Researcher: The binder covers a surface built largely from beta strands, where tyrosines sit among charged and polar side chains. The target is a response regulator, or possibly one domain of it: MRLLIVDDEPLARHELRYLLEGFEQVEQVLEADDGASTLAIVQDEAIDGVFLDIHLTAESGLDVAKKINQLDQPPMIIFATAYDEYALKAFERNARDYIMKPFDQARVKQAVMKLHKALEQQTVSDSASEPATLQQKPTELPLESAAIPIYSDDRFQLVKPRDIMAIEVQQGSIILYLTNKVLTTQGTLKEWEEKLSNDPFLRVHRSYMIHIDHIKEIQPWFNNTYQVIMSDELKIPVSRTYLKTFKQVIGL

The binder is a nanobody, numbered sequentially along its chain, and starts as: QVQLVEYGGGSVQAGGYLRLSCVASGSTIAGYIMGWYRQAPGKERELVASIRVGGITNYADSVKGRFTISRDNAKNTVYLQMNSLKPEDTAVYYCAASRQLMGMFEYWGQGTQVTVSS

This is the structural model for those sequences.
């Protein structure tokens, strides 16, 4: 899981970061100290959960949560508060949990486990049919320029790697953005990285891969990152995690 | 460049229903993220519902269970079925479209008024 801590007090952020980094389920922890930087990070990075202080200097964390929920795929929100149950009633919509300050390891663990369980259920629920594929170890001949069979719409469609502009993963589904259409299939982005390891594809986000030869333009974006514009005007963020590799491969 | 026009707004009594449609032109919506936003007087514009290219939907909590977003790519149209309408649903409703896989929506319709009287 990739988590964001939003608190205007550095000591509180440091304390919660220390506790969160102690859990195996936590891949990365990012920090913000106001609503504007929170929204920028949530829009630019793949954030699974936000630990959000209700009392920020410039605005209420409740107002920040409302803005986060205007996104089409908002992260899960856990409020951090020094206040009693009054604050619980004020945010009961959209919050997954709350934790009290000063932070207690057992309560933080419970919140992390709730987030993790919600992510697993979200992935399973959206993949309503399990692919009934008996995996057989392939006998090695690489599928170089050969078309890849994609199961979509109750049939196999043959797709050449050169016709794939970008790949998105959405809750256990793979979206292939082709030069003239879009296909949806089952799978993971890791599986597709392996299938396309001999083709000019680059992972730019936890949810996105792009075909380098289909890049039309690269624009500066939030937090000193980039947005990539593909030949058909599809726009894909390069997240901070992938930024160094992206710069190296592109020559920036 | 996609252009969006909303239809189906109007006045209705509380507990009633409306179906909004958003007709797109200039591009197919098949590769677009589509959404419905609303703005009440004196309030910020808020997301009501969205539907991604792969069909995954999201709803504001205030409308969950009452509103349904759907798309018909063959008709280049997105719908918002609004059931069990409340006076709080009174707003200008905007259709939105984006080729940005993350971030703000890029293209907007002019909006249609929905008024729910008690």
């Amino acid at each position: 899981m990739r988590l964001l801590i939003v608190d205007d007090e550095p000591l509180a952020r440091h304390e919660l970061r220390y506790l969160l980094e102690g859990f195996e389920q936590v891949e990365q922890v990012l920090e913000a100290d106001d609503g504007a930087s929170t929204l920028a990070i949530v829009q630019d990075e793949a954030i699974d959960g936000v630990f959000l202080d209700i009392h920020l200097t410039a605005e209420s964390g409740l107002d920040v949560a409302k803005k986060i929920n205007q996104l089409d795929q908002p992260p899960m929100i856990i409020f951090a508060t020094a206040y009693d149950e009054y604050a619980l009633k004020a945010f009961e919509r959209n919050a997954r949990d709350y934790i009290m300050k000063p932070f207690d390891q057992a309560r933080v663990k419970q919140a992390v486990m709730k987030l993790h369980k919600a992510l697993e259920q979200q992935t399973v629920s959206d993949s309503a049919s399990e692919p009934a594929t008996l995996q057989q170890k392939p006998t090695e001949l690489p599928l170089e320029s050969a078309a890849i069979p994609i199961y979509s719409d109750d049939r196999f469609q043959l797709v050449k790697p050169r016709d794939i502009m970008a790949i998105e993963v959405q809750q256990g589904s793979i979206i292939l953005y082709l030069t003239n259409k879009v296909l949806t299939t089952q799978g993971t982005l890791k599986e597709w990285e392996e299938k396309l390891s001999n083709d000019p594809f680059l992972r730019v986000h936890r949810s996105y891969m792009i075909h380098i030869d289909h890049i039309k333009e690269i624009q500066p974006w939030f937090n000193n990152t980039y947005q990539v514009i593909m030949s058909d005007e599809l726009k894909i963020p390069v997240s901070r995690t992938y930024l160094k590799t992206f710069k190296q491969v592109i020559g920036l | 460049q996609v252009q969006l026009v909303e239809y189906g707004g109007g006045s209705v009594q509380a507990g009633g229903y409306l179906r909004l449609s958003c007709v797109a032109s200039g591009s197919t919506i098949a590769g677009y993220i589509m959404g419905w936003y609303r703005q009440a007087p004196g309030k910020e514009r808020e997301l009501v519902a969205s539907i991604r290219v792969g069909g995954i939907t999201n709803y504001a909590d205030s409308v969950k269970g009452r509103f349904t977003i759907s798309r018909d790519n063959a008709k280049n149209t997105v719908y918002l079925q609004m059931n069990s309408l409340k006076p709080e649903d009174t707003a200008v409703y905007y259709c939105a479209a984006s080729r940005q896989l993350m971030g703000m929506f890029e293209y907007w319709g002019q909006g249609t008024q929905v008024t729910v009287s008690s």

Modeller: Every structure and binding outcome here is computed, not measured. Each mutant is compared with the reference, the best design so far.

Researcher: In CDR2, Gly54 grazes target Gln170, Ile175 and Thr184; in CDR3, Gly103 grazes target Gln43. How does G54Y+G103K alter the interaction?

Modeller: It is predicted to weaken greatly, with no reliable pose. Either glycine may occupy a spot too tight for a large side chain.

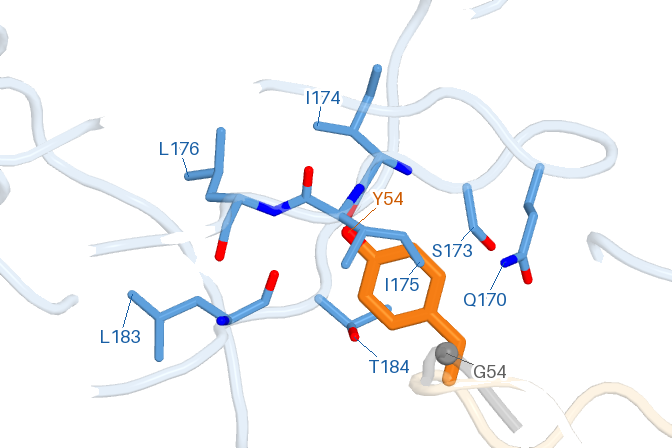
G54Y on the earlier pose near target Gln170, Ile175 and Thr184, with old side chains gray, new ones orange and target residues blue. These views use one predicted model apiece and draw its polar contacts as dashes; the text follows the consensus of the predictions, so the two can differ.

Researcher: CDR3's Arg99 salt-bridges target Asp232, hydrogen-bonds to its backbone, lies against Leu234 and pairs backbones with Lys235. What affinity change is expected for R99K?

Modeller: A large decrease. Lysine keeps the backbone bonds and adds contact with target Glu233, but the salt bridge goes and the binder shifts. Positive charge alone apparently cannot replace arginine's broad, multi-donor tip.

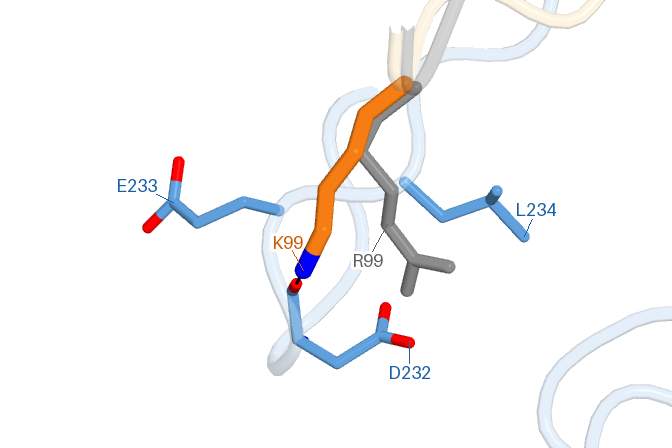
R99K beside target Asp232, Glu233 and Leu234.

Researcher: CDR2's Arg52 salt-bridges target Glu168 and rests on Gln170. Is R52Y worth it?

Modeller: Probably not; predicted binding falls steeply, and no dependable pose emerges. A neutral ring cannot supply the countercharge that the glutamate probably favors.

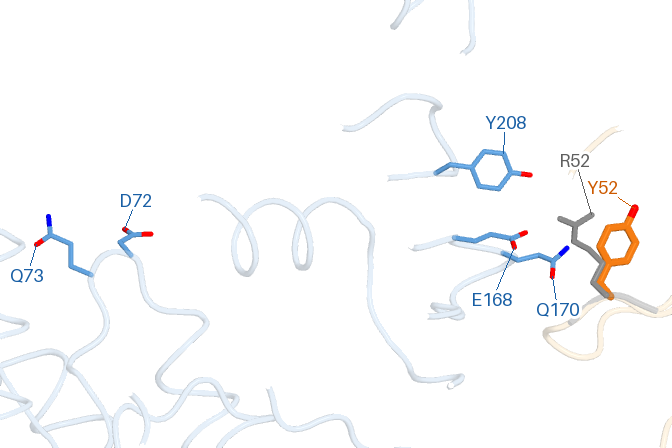
R52Y near target Glu168 and Gln170.

Researcher: CDR3's Gln100 lies against target Lys235. With R52Y+Q100Y, does the binder become less sticky?

Modeller: Yes, far less in the prediction, again without a trustworthy pose. R52Y does that alone, so we learn little about Tyr100.

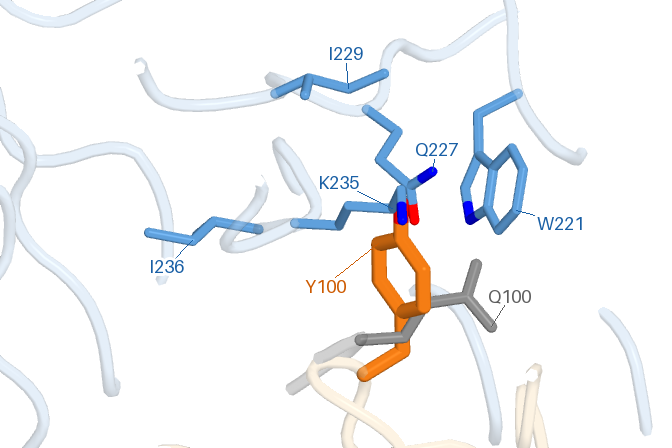
Q100Y on the earlier pose near target Trp221, Gln227 and Lys235.

Researcher: Ile56 in CDR2 touches target Gln170 and Gln171, while Arg52 holds Glu168. Would I regret ordering R52K+I56S?

Modeller: Probably; modelled binding gets worse. The pose moves, and Ser56 hydrogen-bonds to both target glutamines, but Lys52 loses the salt bridge. The shorter lysine may reach the acid poorly, though the serine could share the blame.

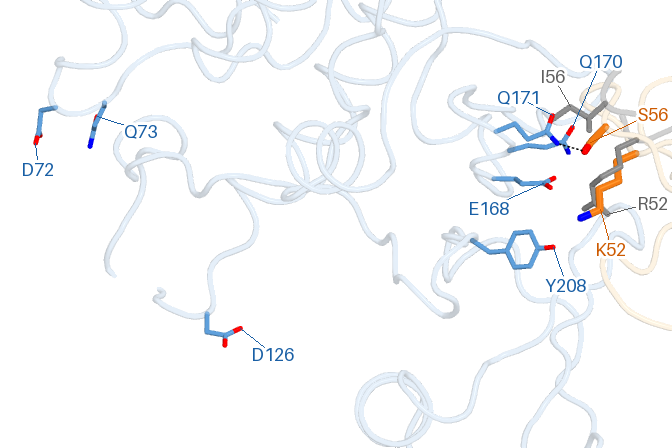
R52K+I56S near target Glu168, Gln170 and Gln171.

Researcher: Phe105 in CDR3 has no lasting target contact. What does F105N do to the interaction?

Modeller: It is predicted to diminish it sharply, leaving no credible pose. Contacts don't explain this; perhaps the ring supports CDR3 from within the nanobody.

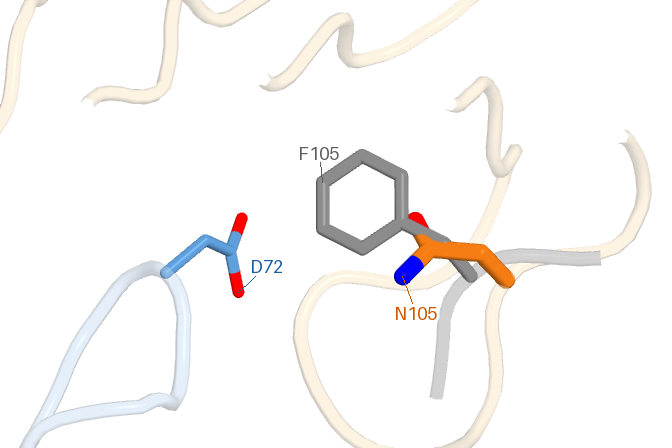
F105N on the earlier pose near target Asp72.

Researcher: CDR3's Ser98 makes no steady contact, and Gln100 leans on target Lys235. What is the expected affinity change for S98T+Q100D?

Modeller: An increase, making this the reference. Asp100 stays against target Lys235 and gains a hydrogen bond to Gln227, while Thr98 has no steady partner. The pose shifts, and the binder's Met102 leaves target His205 and Tyr208. An acid beside a lysine plausibly helps, but neither swap is tested alone.

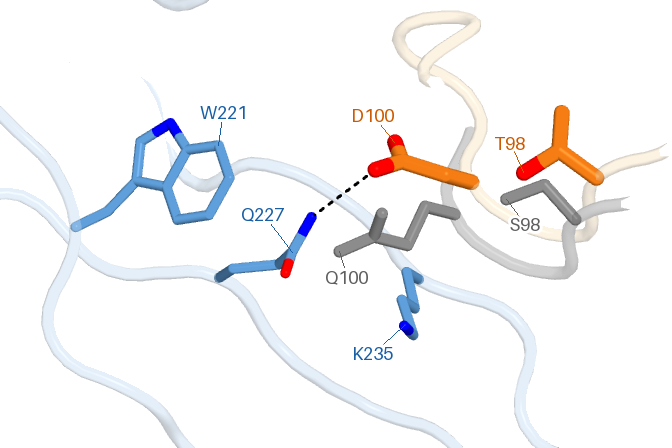
S98T+Q100D with target Trp221, Gln227 and Lys235.

Researcher: Ile33 in CDR1 has no consistent target contact. Is I33Y worthwhile?

Modeller: Probably not; binding is predicted to fall. Tyrosine finds no steady partner either, yet the binder moves. Its bulk may disturb neighboring loops, though the contacts offer no explanation.

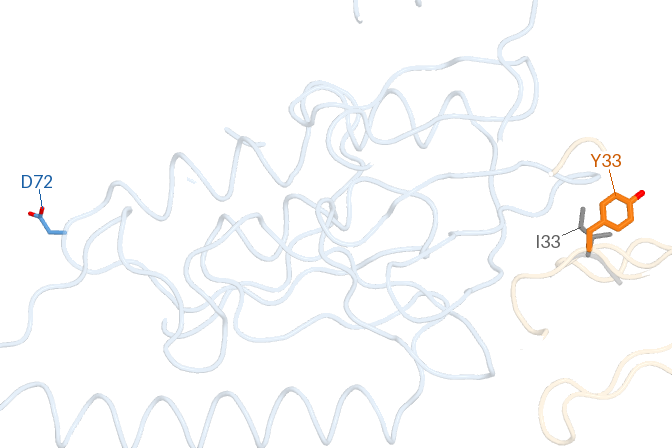
I33Y near target Asp72.

Researcher: Arg99 still engages target Asp232, Leu234 and Lys235. Does R99D make the binder less sticky?

Modeller: Yes, much less by prediction, with no convincing pose. Facing the target's aspartate with another acid probably turns attraction into repulsion.

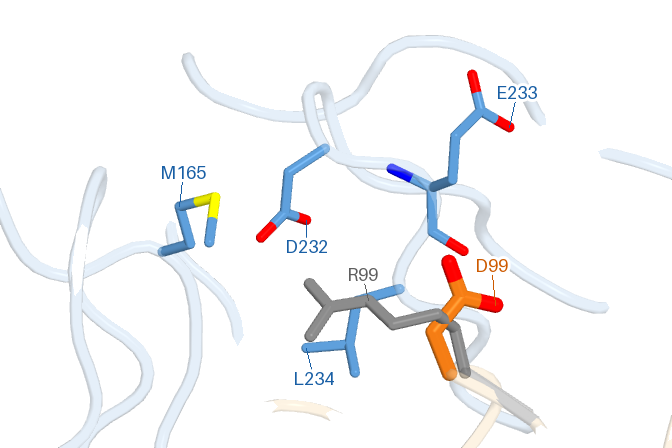
R99D on the earlier pose beside target Asp232, Glu233 and Leu234.

Researcher: CDR3's Met102 now rests only on target Pro237. Is M102G something I'd regret ordering?

Modeller: No, it improves predicted binding and becomes the reference. Glycine merely brushes target Gln43, Leu71 and Pro237. The gains are in the framework: binder Glu44 salt-bridges target Lys66, and binder Leu47 meets target Asp72. Removing the side chain may let the nanobody settle against this second patch.

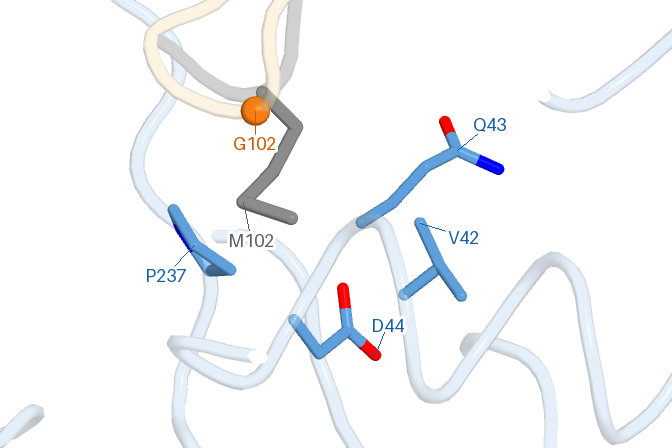
M102G near target Gln43, Asp44 and Pro237.

Researcher: CDR1's Gly31 skims target Val182, and Asp100 contacts target Gln227 and Lys235. How does G31A+D100P alter the interaction?

Modeller: The predicted interaction is greatly diminished, with no reliable pose. Proline removes the acid and constrains the backbone between two residues that bond to the target's strand. That seems a likely cause, but alanine could also crowd its site.

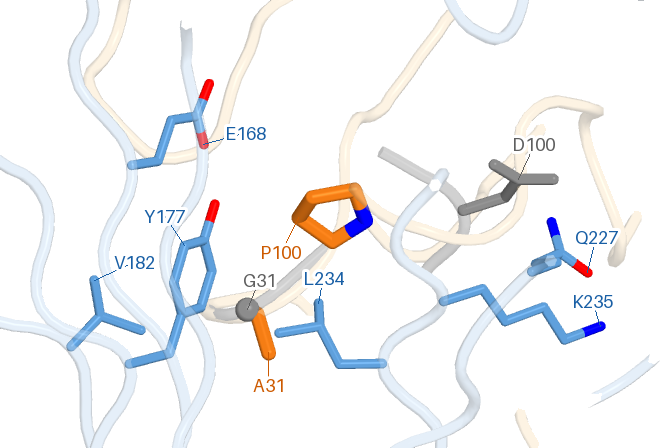
G31A+D100P on the earlier pose near target Val182, Gln227 and Lys235.

Researcher: Gly54 grazes target Gln170 and Ile175, and Phe105 now lies against target Asp72. What should I expect of affinity with G54E+F105V?

Modeller: A large predicted decrease, and no dependable pose. Glutamate adds bulk and charge near target Glu168, while valine removes the ring. Either could be responsible.

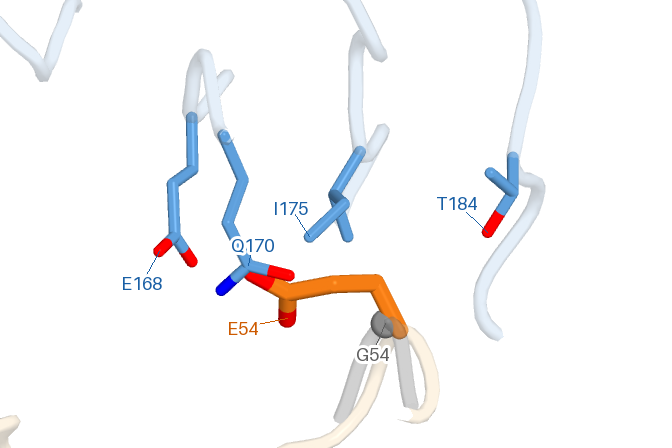
G54E on the earlier pose near target Glu168, Gln170 and Ile175.

Researcher: Arg99 pairs with target Asp232, and Asp100 with target Gln227 and Lys235. Is R99K+D100Y worth a try?

Modeller: Probably not; a drop in binding is predicted. Here Lys99 does keep the salt bridge. Tyr100 hydrogen-bonds to target Asp44 instead of Gln227, and binder Leu101 loses target Tyr177. Preserving that charge pair seems insufficient when the neighboring fit changes.

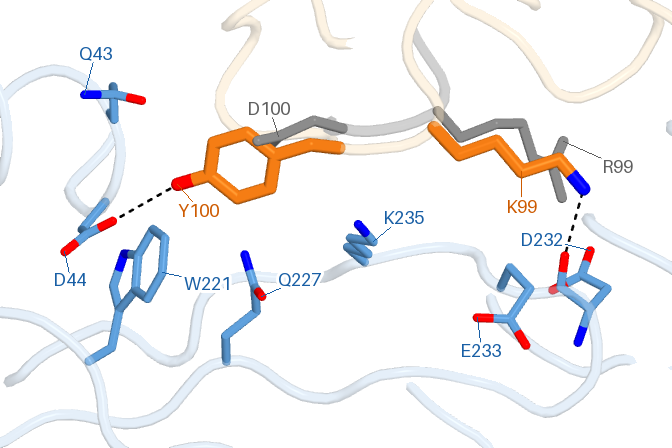
R99K+D100Y near target Asp44, Gln227, Asp232 and Lys235.

Researcher: Ile56 touches target Gln170 and Gln171, and Arg99 holds target Asp232. Is I56P+R99E less sticky?

Modeller: Yes, it is predicted to be far less sticky, with no credible pose. Glutamate probably repels the target's acid, much as aspartate seems to, and proline may also distort CDR2.

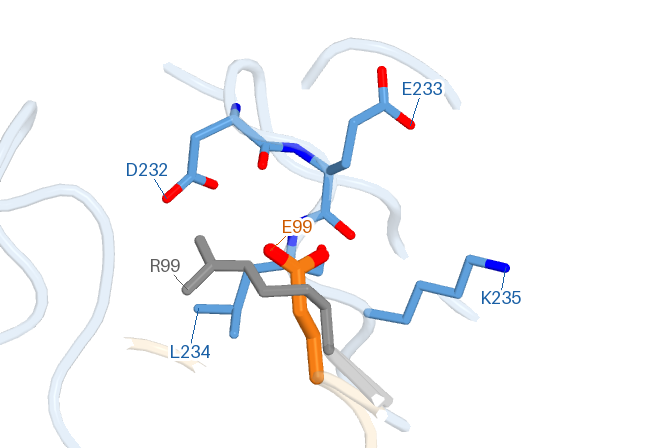
R99E on the earlier pose beside target Asp232, Glu233, Leu234 and Lys235.

Researcher: CDR3's Leu101 nestles among target Tyr177, Tyr208, Leu234 and Ile236, with its backbone bonded to Tyr208 and Lys235. Gly102 brushes target Gln43, Leu71 and Pro237. Would I regret L101V+G102Y?

Modeller: Probably; computed binding gets much worse. Val101 loses target Tyr177, Leu234 and the bond to Tyr208. Tyr102 reaches target Phe91, Asn94 and Ala95, but the binder shifts and loses contacts with target Lys66, Gln70 and Asp72. Valine may underfill the pocket while tyrosine props the second patch open.

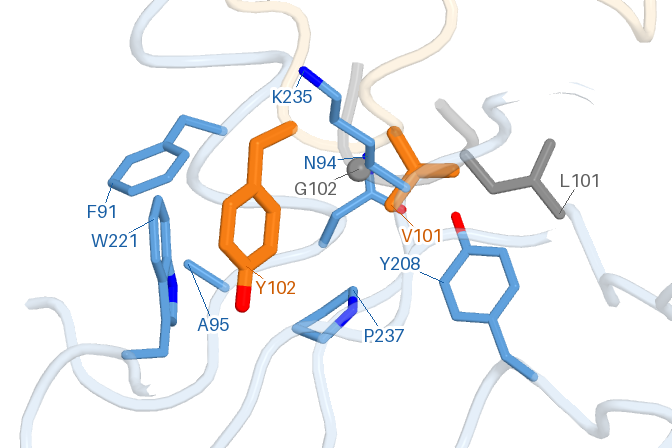
L101V+G102Y near target Phe91, Asn94, Tyr208 and Pro237.

Researcher: Ile33 now touches target Asp72, and CDR3's Met104 skims target Gln43 and Leu71. How does I33R+M104T affect the interaction?

Modeller: It is predicted to weaken. Neither new residue holds a steady contact, so arginine gains no salt bridge to target Asp72. The pose moves, separating binder Tyr37 from target Gln70 and binder Glu44 from target Lys66. Those losses probably account for the drop.

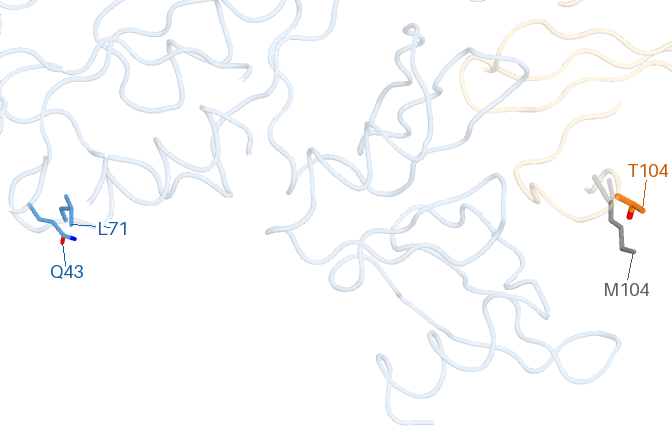
M104T near target Gln43 and Leu71.

Researcher: CDR2's Gly55 grazes target Gln170, and Arg99 engages target Asp232, Leu234 and Lys235. What affinity change is expected for G55S+R99N?

Modeller: A large decrease. Ser55 still only grazes its neighbor. Asn99 bonds to the backbones of target Glu233 and Lys235 but loses the salt bridge, and the shifted binder gives up contacts with target Lys66, Gln70 and Asp72. Asparagine is probably too short and lacks the charge, though serine may contribute.

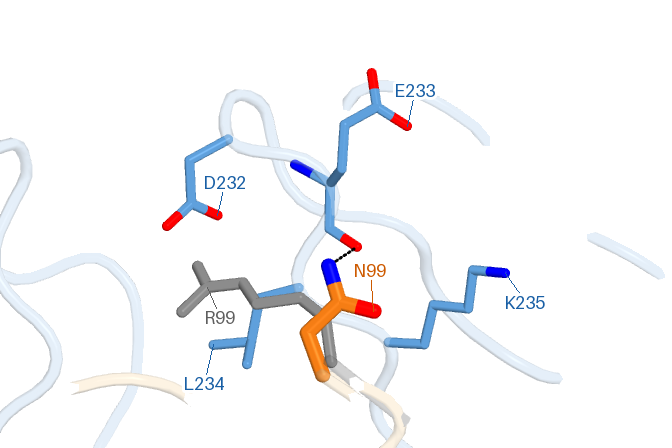
R99N beside target Asp232, Glu233, Leu234 and Lys235.

Researcher: Which design comes out best overall?

Modeller: The one carrying S98T+Q100D+M102G. It is predicted to bind far better than the start, with moderate confidence in the interface. Its sequence is: QVQLVEYGGGSVQAGGYLRLSCVASGSTIAGYIMGWYRQAPGKERELVASIRVGGITNYADSVKGRFTISRDNAKNTVYLQMNSLKPEDTAVYYCAATRDLGGMFEYWGQGTQVTVSS

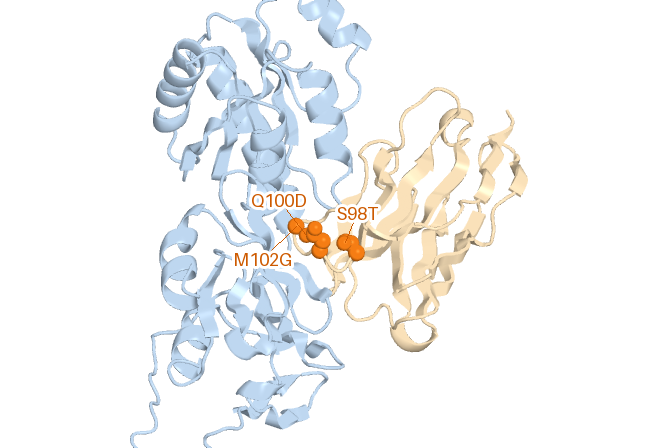
The whole final complex, target pale blue and binder pale orange, with side chains changed from the start as orange spheres.

Researcher: So what does this target want from a binder?

Modeller: The predictions favor a CDR3 that pairs backbones with target Lys235. Arginine at binder position 99 meets target Asp232, and leucine at 101 fills the pocket lined by target Tyr177, Tyr208, Leu234 and Ile236. Aspartate at 100, introduced alongside Thr98, bonds to target Gln227, while binder Glu106 salt-bridges Lys235. In CDR2, they favor arginine at 52, which pairs with target Glu168 and, in the final design, Asp72.

They also favor glycine at 102, apparently allowing binder Tyr37, Glu44 and Leu47 to reach target Gln70, Lys66 and Asp72, respectively. They argue against replacing either arginine, especially with an acid at 99, losing the ring at 105, or enlarging Ile33. Bulk at binder positions 54, 102 and 103 and prolines at 56 and 100 also look unfavorable, though apart from the gain on trimming Met102, that evidence comes from paired swaps.